The target was an actinomycete protein annotated as containing an Activator of Hsp90 ATPase homologue 1/2-like C-terminal domain, and the sequence used may cover only one domain. The site combined strands bearing acidic side chains with a neighboring aromatic patch formed by strand, loop and helix residues. The binder was a nanobody, numbered here sequentially along its chain, as is the target. All structures were computer models of the complex, and every binding outcome was a prediction drawn from them.

Target sequence: MSTDVRLEHGPEGPVLHFTRRYPHSVERVWAALTEPERMSRWFPCEVEADLRVGGLITFRFGADDVDTAEITELDPPRVLAFTWGGEHLRWTVTPDGDGCVLRLENPVADPGWTANTAAGWDRCLHALAADLDGEELPDRTGPDEALTAHYREVLGPHPLPSPPGRG

Starting nanobody: QVQLVESGGGLVQAGGSLRLSCAASGFTFRFNSMRWYRQAPGKEREWVAAITISRGSTYYADSVKGRFTISRDNAKNTVYLQMNSLKPEDTAVYYCNVRVRGPGFWGEDYWGQGTQVTVSA

A model of the two together, with the target as the first chain:
């Protein structure tokens, strides 16, 4: 499996587009994308979700490190969208022969973190592919500095990462 | 620059109450979960409470559950810790924390300088 990552430069800032082609059915990929027990296998955290528009997704990285997202669009088995921080993520799954295409659209609120965001999703999407294929999940210990550097080169010149928010 | 400034600490008798405040600046407050930690002399810093961005869900360490309440005021960029039924073992420097995290699971921690809470028997 390969991840196709594209950076769109729009009037409101950069938007990352991820595309993955799977030999798996739409229904199988949708279950992996939306069932909390399945998401917990390929996200680097424990996931709980109230799967409905207006429902919350809870990401638990540890007892001290919890975050939440709110579902804004849900059209099974095709579309899941949710907010995370100041960003709005949109996942789509579309049929492609006996398989499907998974897409993620991620507007990047702070352009200085574009490469980090791309690297993070790349790791998640490789774990998803491994889970769907019944393979051992990749090692997710620590950050992947080499992958981040790769995306910094591939996605073009960006300023050094800026402090979060206005300083 | 991210800044977190705690206040409201002091000396209080066991069974008493204090309310801590953390004024935040240099980041978009409403988009970030906020946390309180504490550190007693000679001990490691320990987590106390967290409050999330969506609908303000709250989480607590077992040692403070039922006694402490975390809250936030997004209009004032402030997170609070209401501490009731205080015990001598709550004596510590209390720190406000934000982990600014984005999609793809990148993140960076920022800490305040802390405020001292002392609970006398």
């Amino acid at each position: 499996m390969s991840t196709d990552v594209r950076l769109e430069h729009g009037p409101e800032g950069p938007v990352l587009h991820f595309t993955r082609r799977y030999p798996h059915s739409v229904e199988r990929v949708w279950a992996a994308l939306t069932e909390p027990e399945r998401m917990s296998r390929w996200f680097p955290c424990e996931v709980e979700a109230d799967l409905r528009v207006g429902g919350l997704i809870t990401f638990r990285f540890g007892a001290d490190d919890v975050d939440t997202a709110e579902i804004t669009e849900l059209d099974p088995p095709r579309v899941l969208a949710f907010t995370w921080g100041g960003e709005h993520l949109r996942w789509t799954v579309t049929p492609d022969g006996d398989g499907c295409v998974l897409r993620l659209e991620n507007p990047v609120a702070d352009p200085g973190w574009t490469a980090n965001t791309a690297a993070g999703w790349d790791r998640c999407l490789h774990a998803l592919a491994a889970d769907l294929d019944g393979e051992e999940l990749p090692d997710r210990t620590g950050p992947d500095e080499a992958l981040t550097a790769h995306y910094r080169e591939v996605l073009g010149p960006h300023p050094l990462p800026s402090p979060p928010g206005r300083g | 620059q991210v800044q977190l400034v705690e206040s409201g600490g002091g000396l209080v008798q066991a069974g008493g109450s204090l309310r801590l405040s953390c004024a935040a600046s240099g980041f978009t407050f409403r988009f970030n979960s906020m946390r309180w930690y504490r550190q007693a002399p000679g001990k490691e810093r320990e987590w106390v409470a967290a409050i999330t961005i969506s609908r303000g869900s709250t989480y607590y360490a077992d040692s403070v559950k039922g006694r402490f309440t975390i809250s936030r005021d997004n209009a004032k960029n402030t997170v609070y810790l209401q501490m009731n039924s205080l015990k001598p073992e709550d004596t510590a420097v209390y720190y406000c924390n934000v982990r600014v995290r984005g999609p793809g699971f990148w993140g960076e921690d920022y800490w305040g300088q802390g405020t001292q809470v002392t609970v006398s028997a």

In the starting model, the nanobody's CDR2 loop lay along target V66 and T68, while binder R35, R99 and R101 formed salt bridges with target D65. The CDR3 loop reached the aromatic patch around target W84 and W121. Each candidate carried swaps in the nanobody and was compared with the working design, the best one up to that point.

The first candidate, R55W/R99K, greatly reduced predicted binding. Binder R55 in CDR2 had formed a salt bridge with target E70, hydrogen-bonded to the G54 backbone and rested on L56, though near the like charge of target R52. Binder R99 in CDR3 had paired with target D65. Tryptophan removes a charge and lysine offers fewer hydrogen-bond donors, but the complex could not be modeled reliably, and neither swap could be singled out.

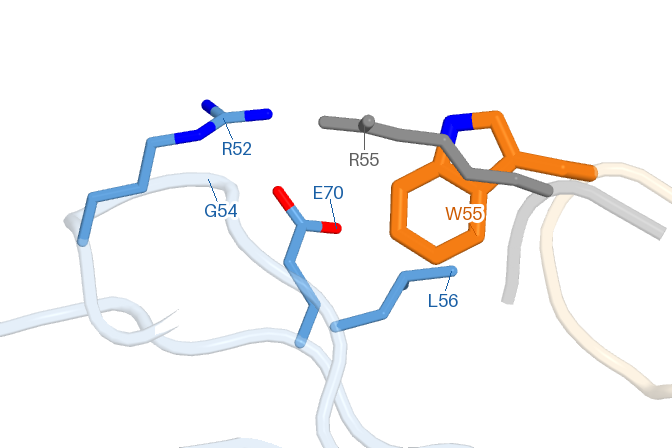
R55W with target R52, G54, L56 and E70; in all close-ups the old side chain is gray, the new one orange and target residues blue. These views use one predicted model apiece and draw its polar contacts as dashes; the discussion ignores those that don't recur across predictions.

With R101Y in CDR3, predicted binding fell sharply. The arginine had lain against target F61 while forming a salt bridge with D65. No dependable binding geometry emerged for the tyrosine, which might suit an aromatic neighbor but cannot supply the positive charge.

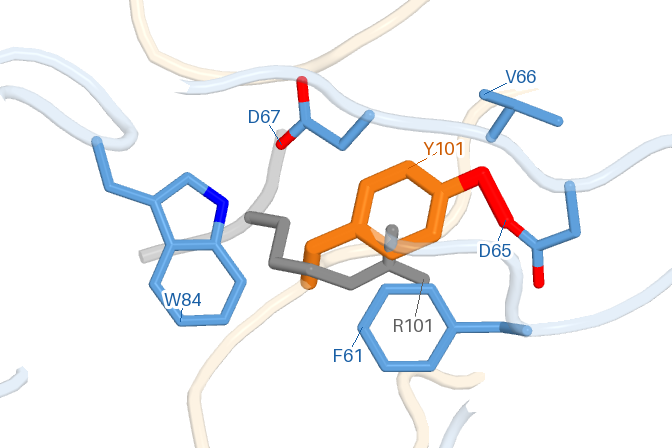
R101Y with target F61, D65, V66, D67 and W84.

The CDR2 pair I53S/S54V improved predicted binding and became the working design. Binder position 53 had only grazed the target and still did so as serine. Binder V54 gave up the serine's side-chain hydrogen bond to target T68, but kept the backbone hydrogen bond and the contacts with L56 and T68. Valine may suit these methyl-bearing neighbors, or serine may ease crowding in the loop; the two effects were not separated.

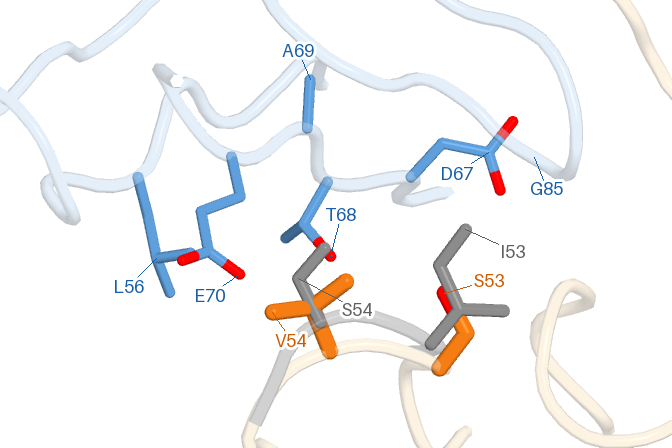
I53S/S54V with target L56, D67, T68, A69, E70 and G85.

Predicted binding improved with P103F in CDR3, which was added to the working design. The proline had touched target W84, E87, L89 and W121, whereas the phenylalanine lay against W84 and T117. Binder W106 left target W113, N116 and T117, while in CDR2, T52 gained contact with target D67 and a hydrogen bond to T68, and V54 reached target A69. The benefit may have come from an aromatic ring beside W84, from a resettling of the loops, or from both.

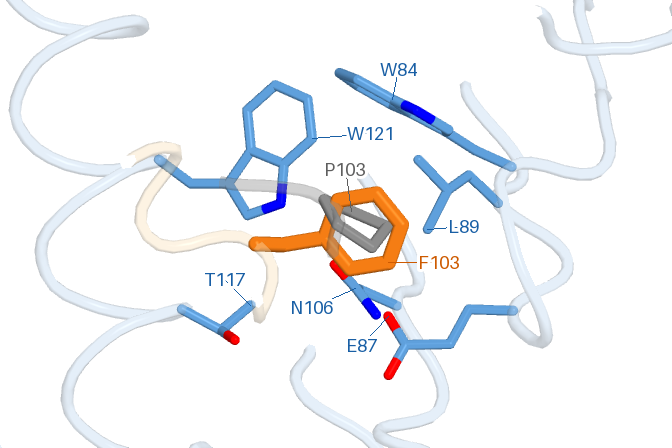
P103F with target W84, E87, L89, N106, T117 and W121.

F105G reduced predicted binding. This CDR3 phenylalanine had nestled among target F43, P44, F61, W84, G120, W121 and C124, and glycine retained only a faint contact with F61. Removing the ring probably left a hydrophobic pocket unfilled.

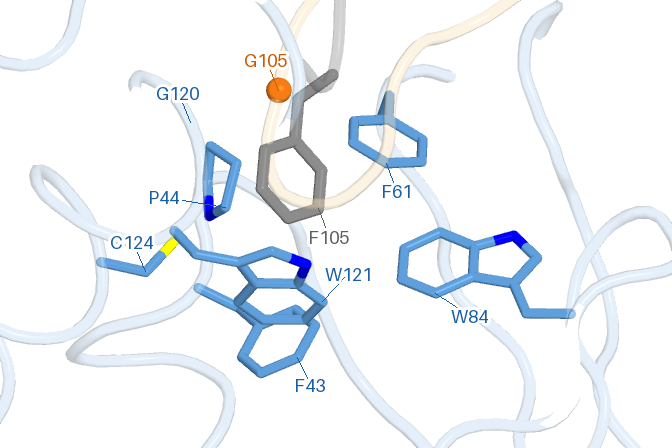
F105G with target F43, P44, F61, W84, G120, W121 and C124.

A large reduction in predicted binding followed T52N in CDR2. The threonine had lain along target V66, D67 and T68 and hydrogen-bonded to T68. Asparagine merely touched T68, and the backbone hydrogen bond from binder V54 to that residue also disappeared. Threonine's compact pairing of methyl and hydroxyl groups apparently helped hold the loop against the strand.

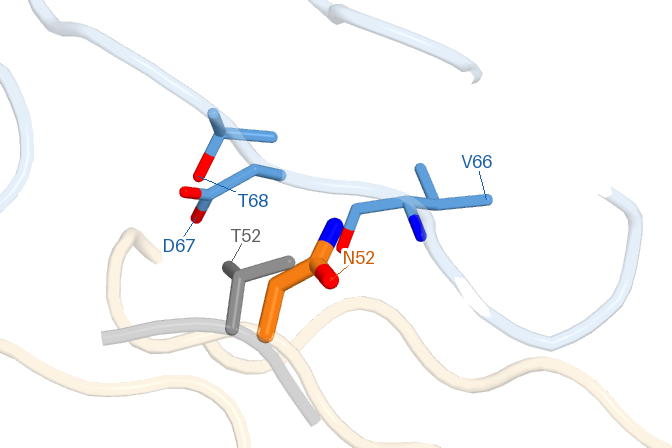
T52N with target V66, D67 and T68.

The CDR1 swap F29L also left predicted binding greatly reduced. Neither side chain made lasting contact with the target, yet binder R101 lost a salt bridge it had been making with target D67. The phenylalanine may have supported the loops from within the nanobody, though the local contacts did not explain the result.

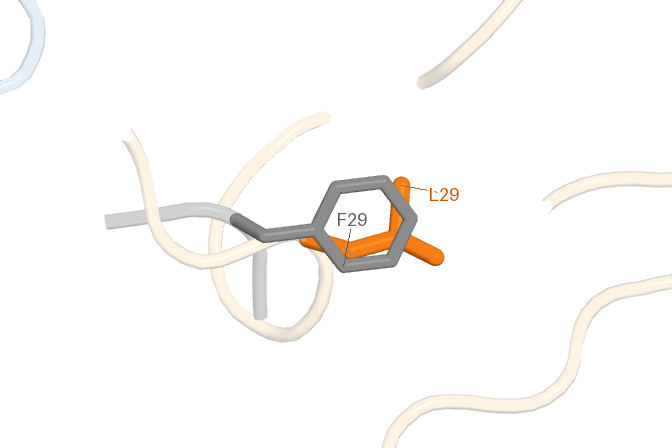
F29L, with no target residue near enough to be drawn.

R55M reduced predicted binding by a wide margin. Methionine stayed against target L56 but lost the salt bridge to E70 and the hydrogen bond to the G54 backbone. Binder T52 also let go of target T68, and new CDR3 contacts with target W113, T117 and G120 did not compensate. The arginine's polar tip therefore seemed to anchor CDR2.

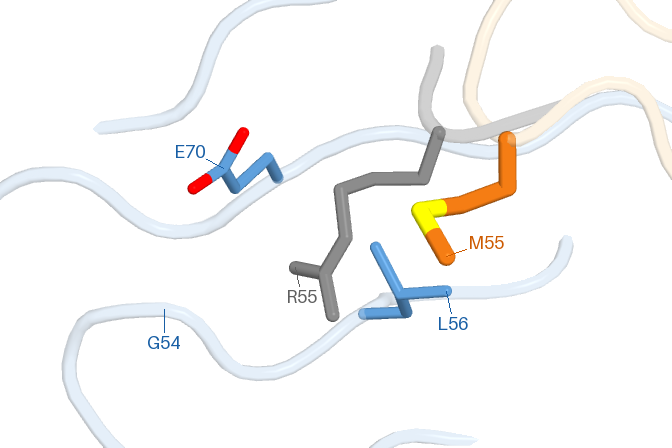
R55M with target G54, L56 and E70.

For G107T/E108Y in CDR3, predicted binding was reduced. Neither position had engaged the target consistently, and T107 still did not. Binder Y108 and W106 now met target W113, but W106 lost target G142 and binder F105 lost target G120. The added aromatic contact may have come at the cost of the loop's fit, although either swap could have been responsible.

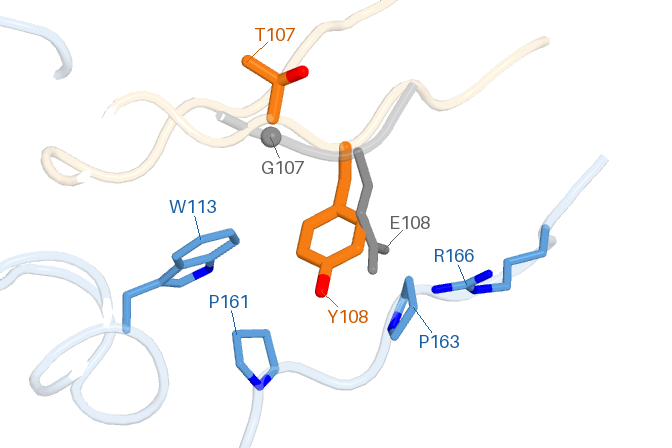
G107T/E108Y with target W113, P161, P163 and R166.

Predicted binding dropped steeply with R101H. The arginine had touched target F61 and formed salt bridges with D65 and D67, whereas histidine turned to target D110 and W113 and hydrogen-bonded there. Binder F31, T52 and R99 also lost contacts. Like tyrosine, the shorter and mostly neutral histidine seemed unable to replace a long cation beside the aspartates.

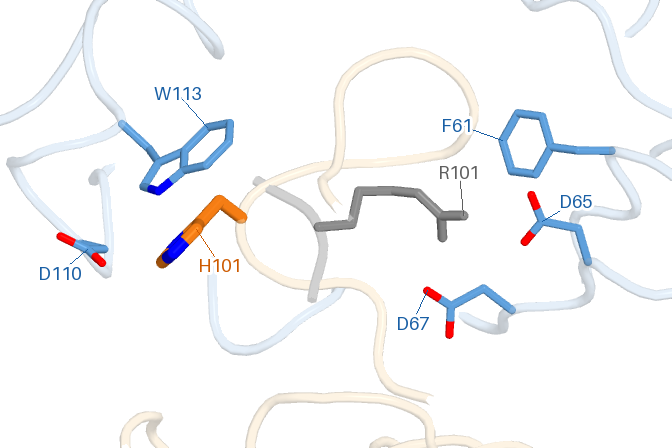
R101H with target F61, D65, D67, D110 and W113.

G102A left predicted binding essentially unchanged and was not kept. The added methyl group turned a glancing CDR3 contact with target W113 into a closer one, while binder F105 lost touch with target G120. There appeared to be room for a small side chain, without net benefit.

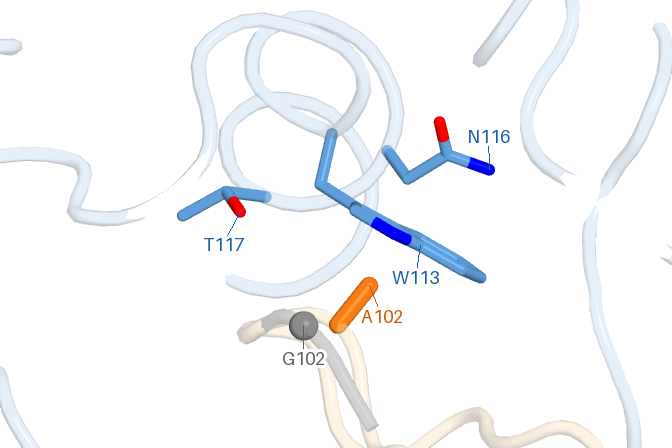
G102A with target W113, N116 and T117.

The candidate S53G/R55E showed reduced predicted binding. Glycine lost the serine's marginal contact with target G85. Glutamate kept target L56 and hydrogen-bonded to T68, but gave up the links to G54 and E70, and binder T52 lost its hold on target D67 and T68. Reversing the charge near E70 was a plausible cause, though the glycine may also have loosened the loop.

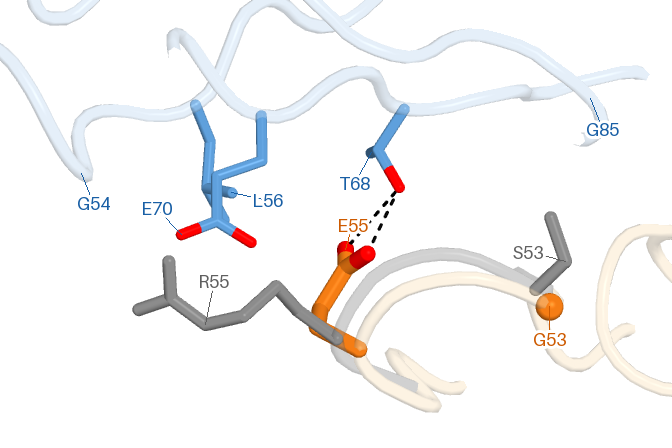
S53G/R55E with target G54, L56, T68, E70 and G85.

Combining G102L/E108Y reduced predicted binding. Both new side chains leaned on target W113, which the glycine had only skimmed, and the tyrosine also reached target P164. The nanobody shifted, separating binder V54 from target E70 and binder F105 from target W121. The combined bulk may have pushed it out of a better fit.

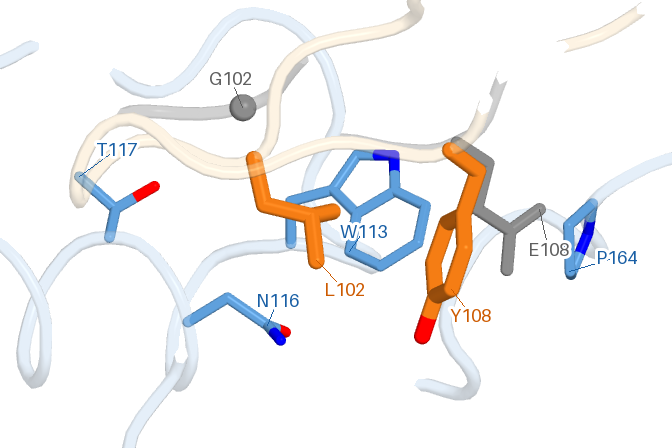
G102L/E108Y with target W113, N116, T117 and P164.

S53L brought a large reduction in predicted binding. Like the serine, leucine hardly engaged the target, only brushing T68 and G85. Binder V54 gained contact with target L56, but binder R55 lost its salt bridge to target E70. As with the original isoleucine, little was gained from bulk here, and the leucine probably acted by disturbing CDR2.

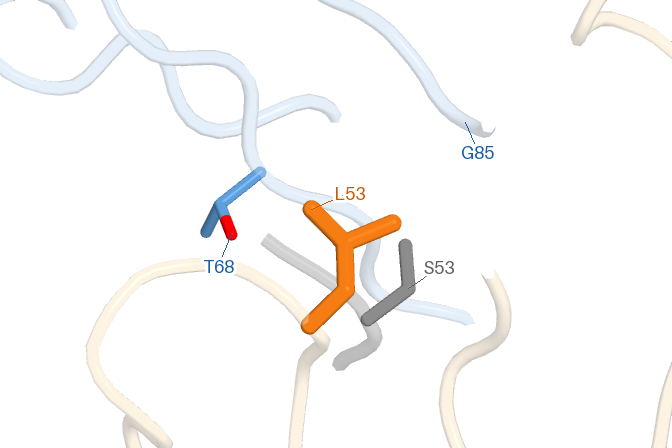
S53L with target T68 and G85.

With G102S, predicted binding was about the same, and the working design was retained. Serine sat closer against target W113 than glycine had, with no other contacts changed. Together with the alanine result, this suggested tolerance for small residues, whether polar or not.

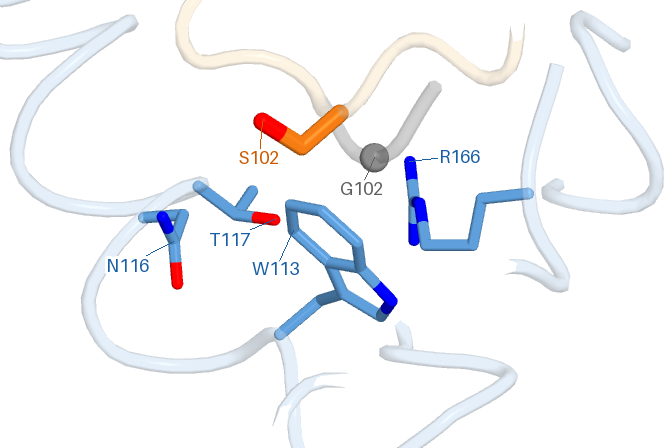
G102S with target W113, N116, T117 and R166.

F103P/W106P sharply reduced predicted binding. The restored P103 touched target W84 and W121 but not T117. Binder W106 had been lying across target R140, G142 and P143, and proline only skimmed the latter two; binder F105 also lost target C124. The reversion undid an earlier gain, and replacing a broad indole with a rigid proline may have added to the loss.

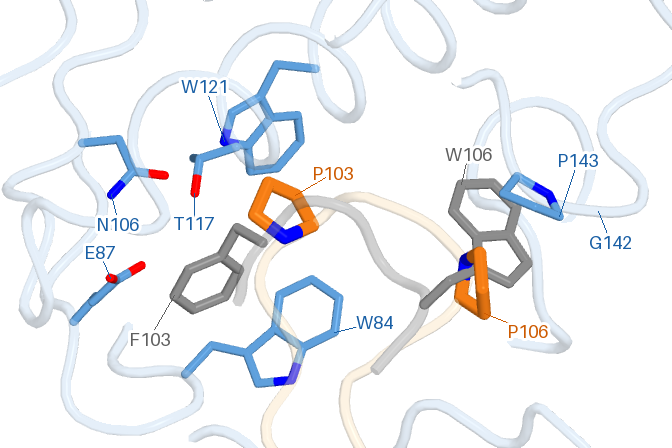
F103P/W106P with target W84, E87, N106, T117, W121, G142 and P143.

Predicted binding was reduced for G102L/G107T. Leucine pressed on target W113, while position 107 remained away from the target. Binder T52 lost target V66, and binder F105 lost target W121, as in the other L102 candidate. The leucine may have displaced CDR3, but it was never tested alone, and replacing both glycines could also have stiffened the loop.

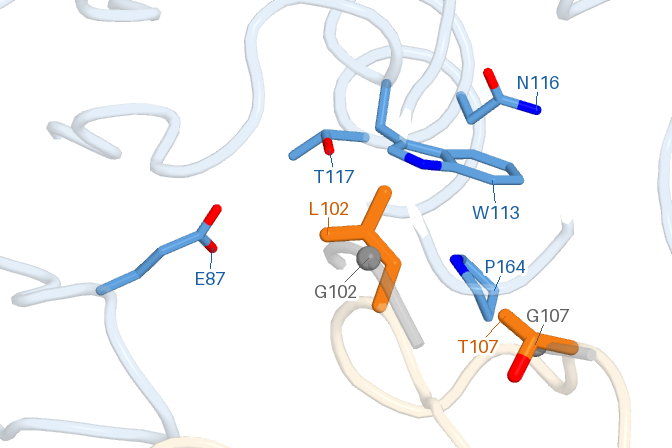
G102L/G107T with target E87, W113, N116, T117 and P164.

R55K reduced predicted binding despite preserving the charge. Lysine kept the contact with target L56 but bonded to neither E70 nor the G54 backbone, and binder R101 lost its salt bridge to target D67. Arginine's reach and forked hydrogen-bonding group evidently mattered beyond charge alone.

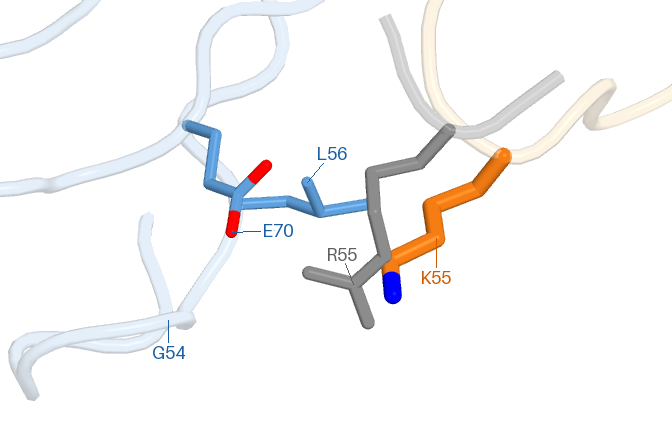
R55K with target G54, L56 and E70.

The best design overall carried I53S/S54V/P103F. Its predicted binding was greatly improved over the start, and its modeled interface was of moderate confidence.

Final nanobody: QVQLVESGGGLVQAGGSLRLSCAASGFTFRFNSMRWYRQAPGKEREWVAAITSVRGSTYYADSVKGRFTISRDNAKNTVYLQMNSLKPEDTAVYYCNVRVRGFGFWGEDYWGQGTQVTVSA

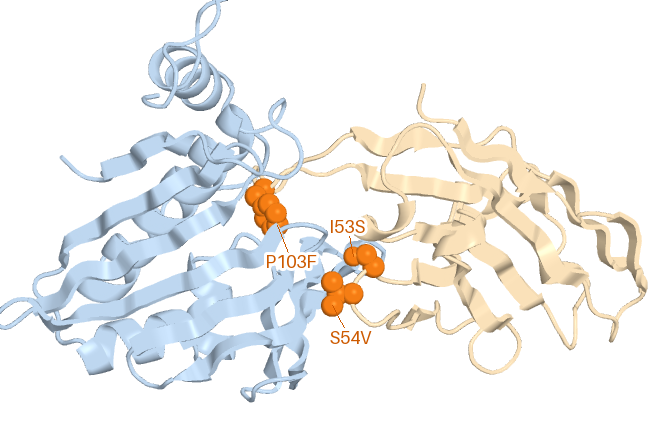
The whole final complex, with the target pale blue, the binder pale orange and side chains that differ from the start as orange spheres.

Along the target's acidic strands, the predictions favored arginine at binder position 55, for target E70 and the G54 backbone, and at 101, for target D65 and D67. Binder R35 and R99 also paired with target D65, though neither was varied alone. In CDR2 the models preferred threonine at 52 against target T68, with serine at 53 and valine at 54 as a pair. At the aromatic patch they favored phenylalanine at 103 beside target W84 and at 105 in the hydrophobic pocket, with binder W106 covering the target loop around G142.

Binder position 102 accepted glycine, alanine or serine, and F29 was best retained despite lying off the interface. The predictions argued against replacing R55 or R101, emptying the pocket, placing leucine at 53, or combining larger side chains at 102, 107 and 108, where added contact with target W113 brought no predicted gain.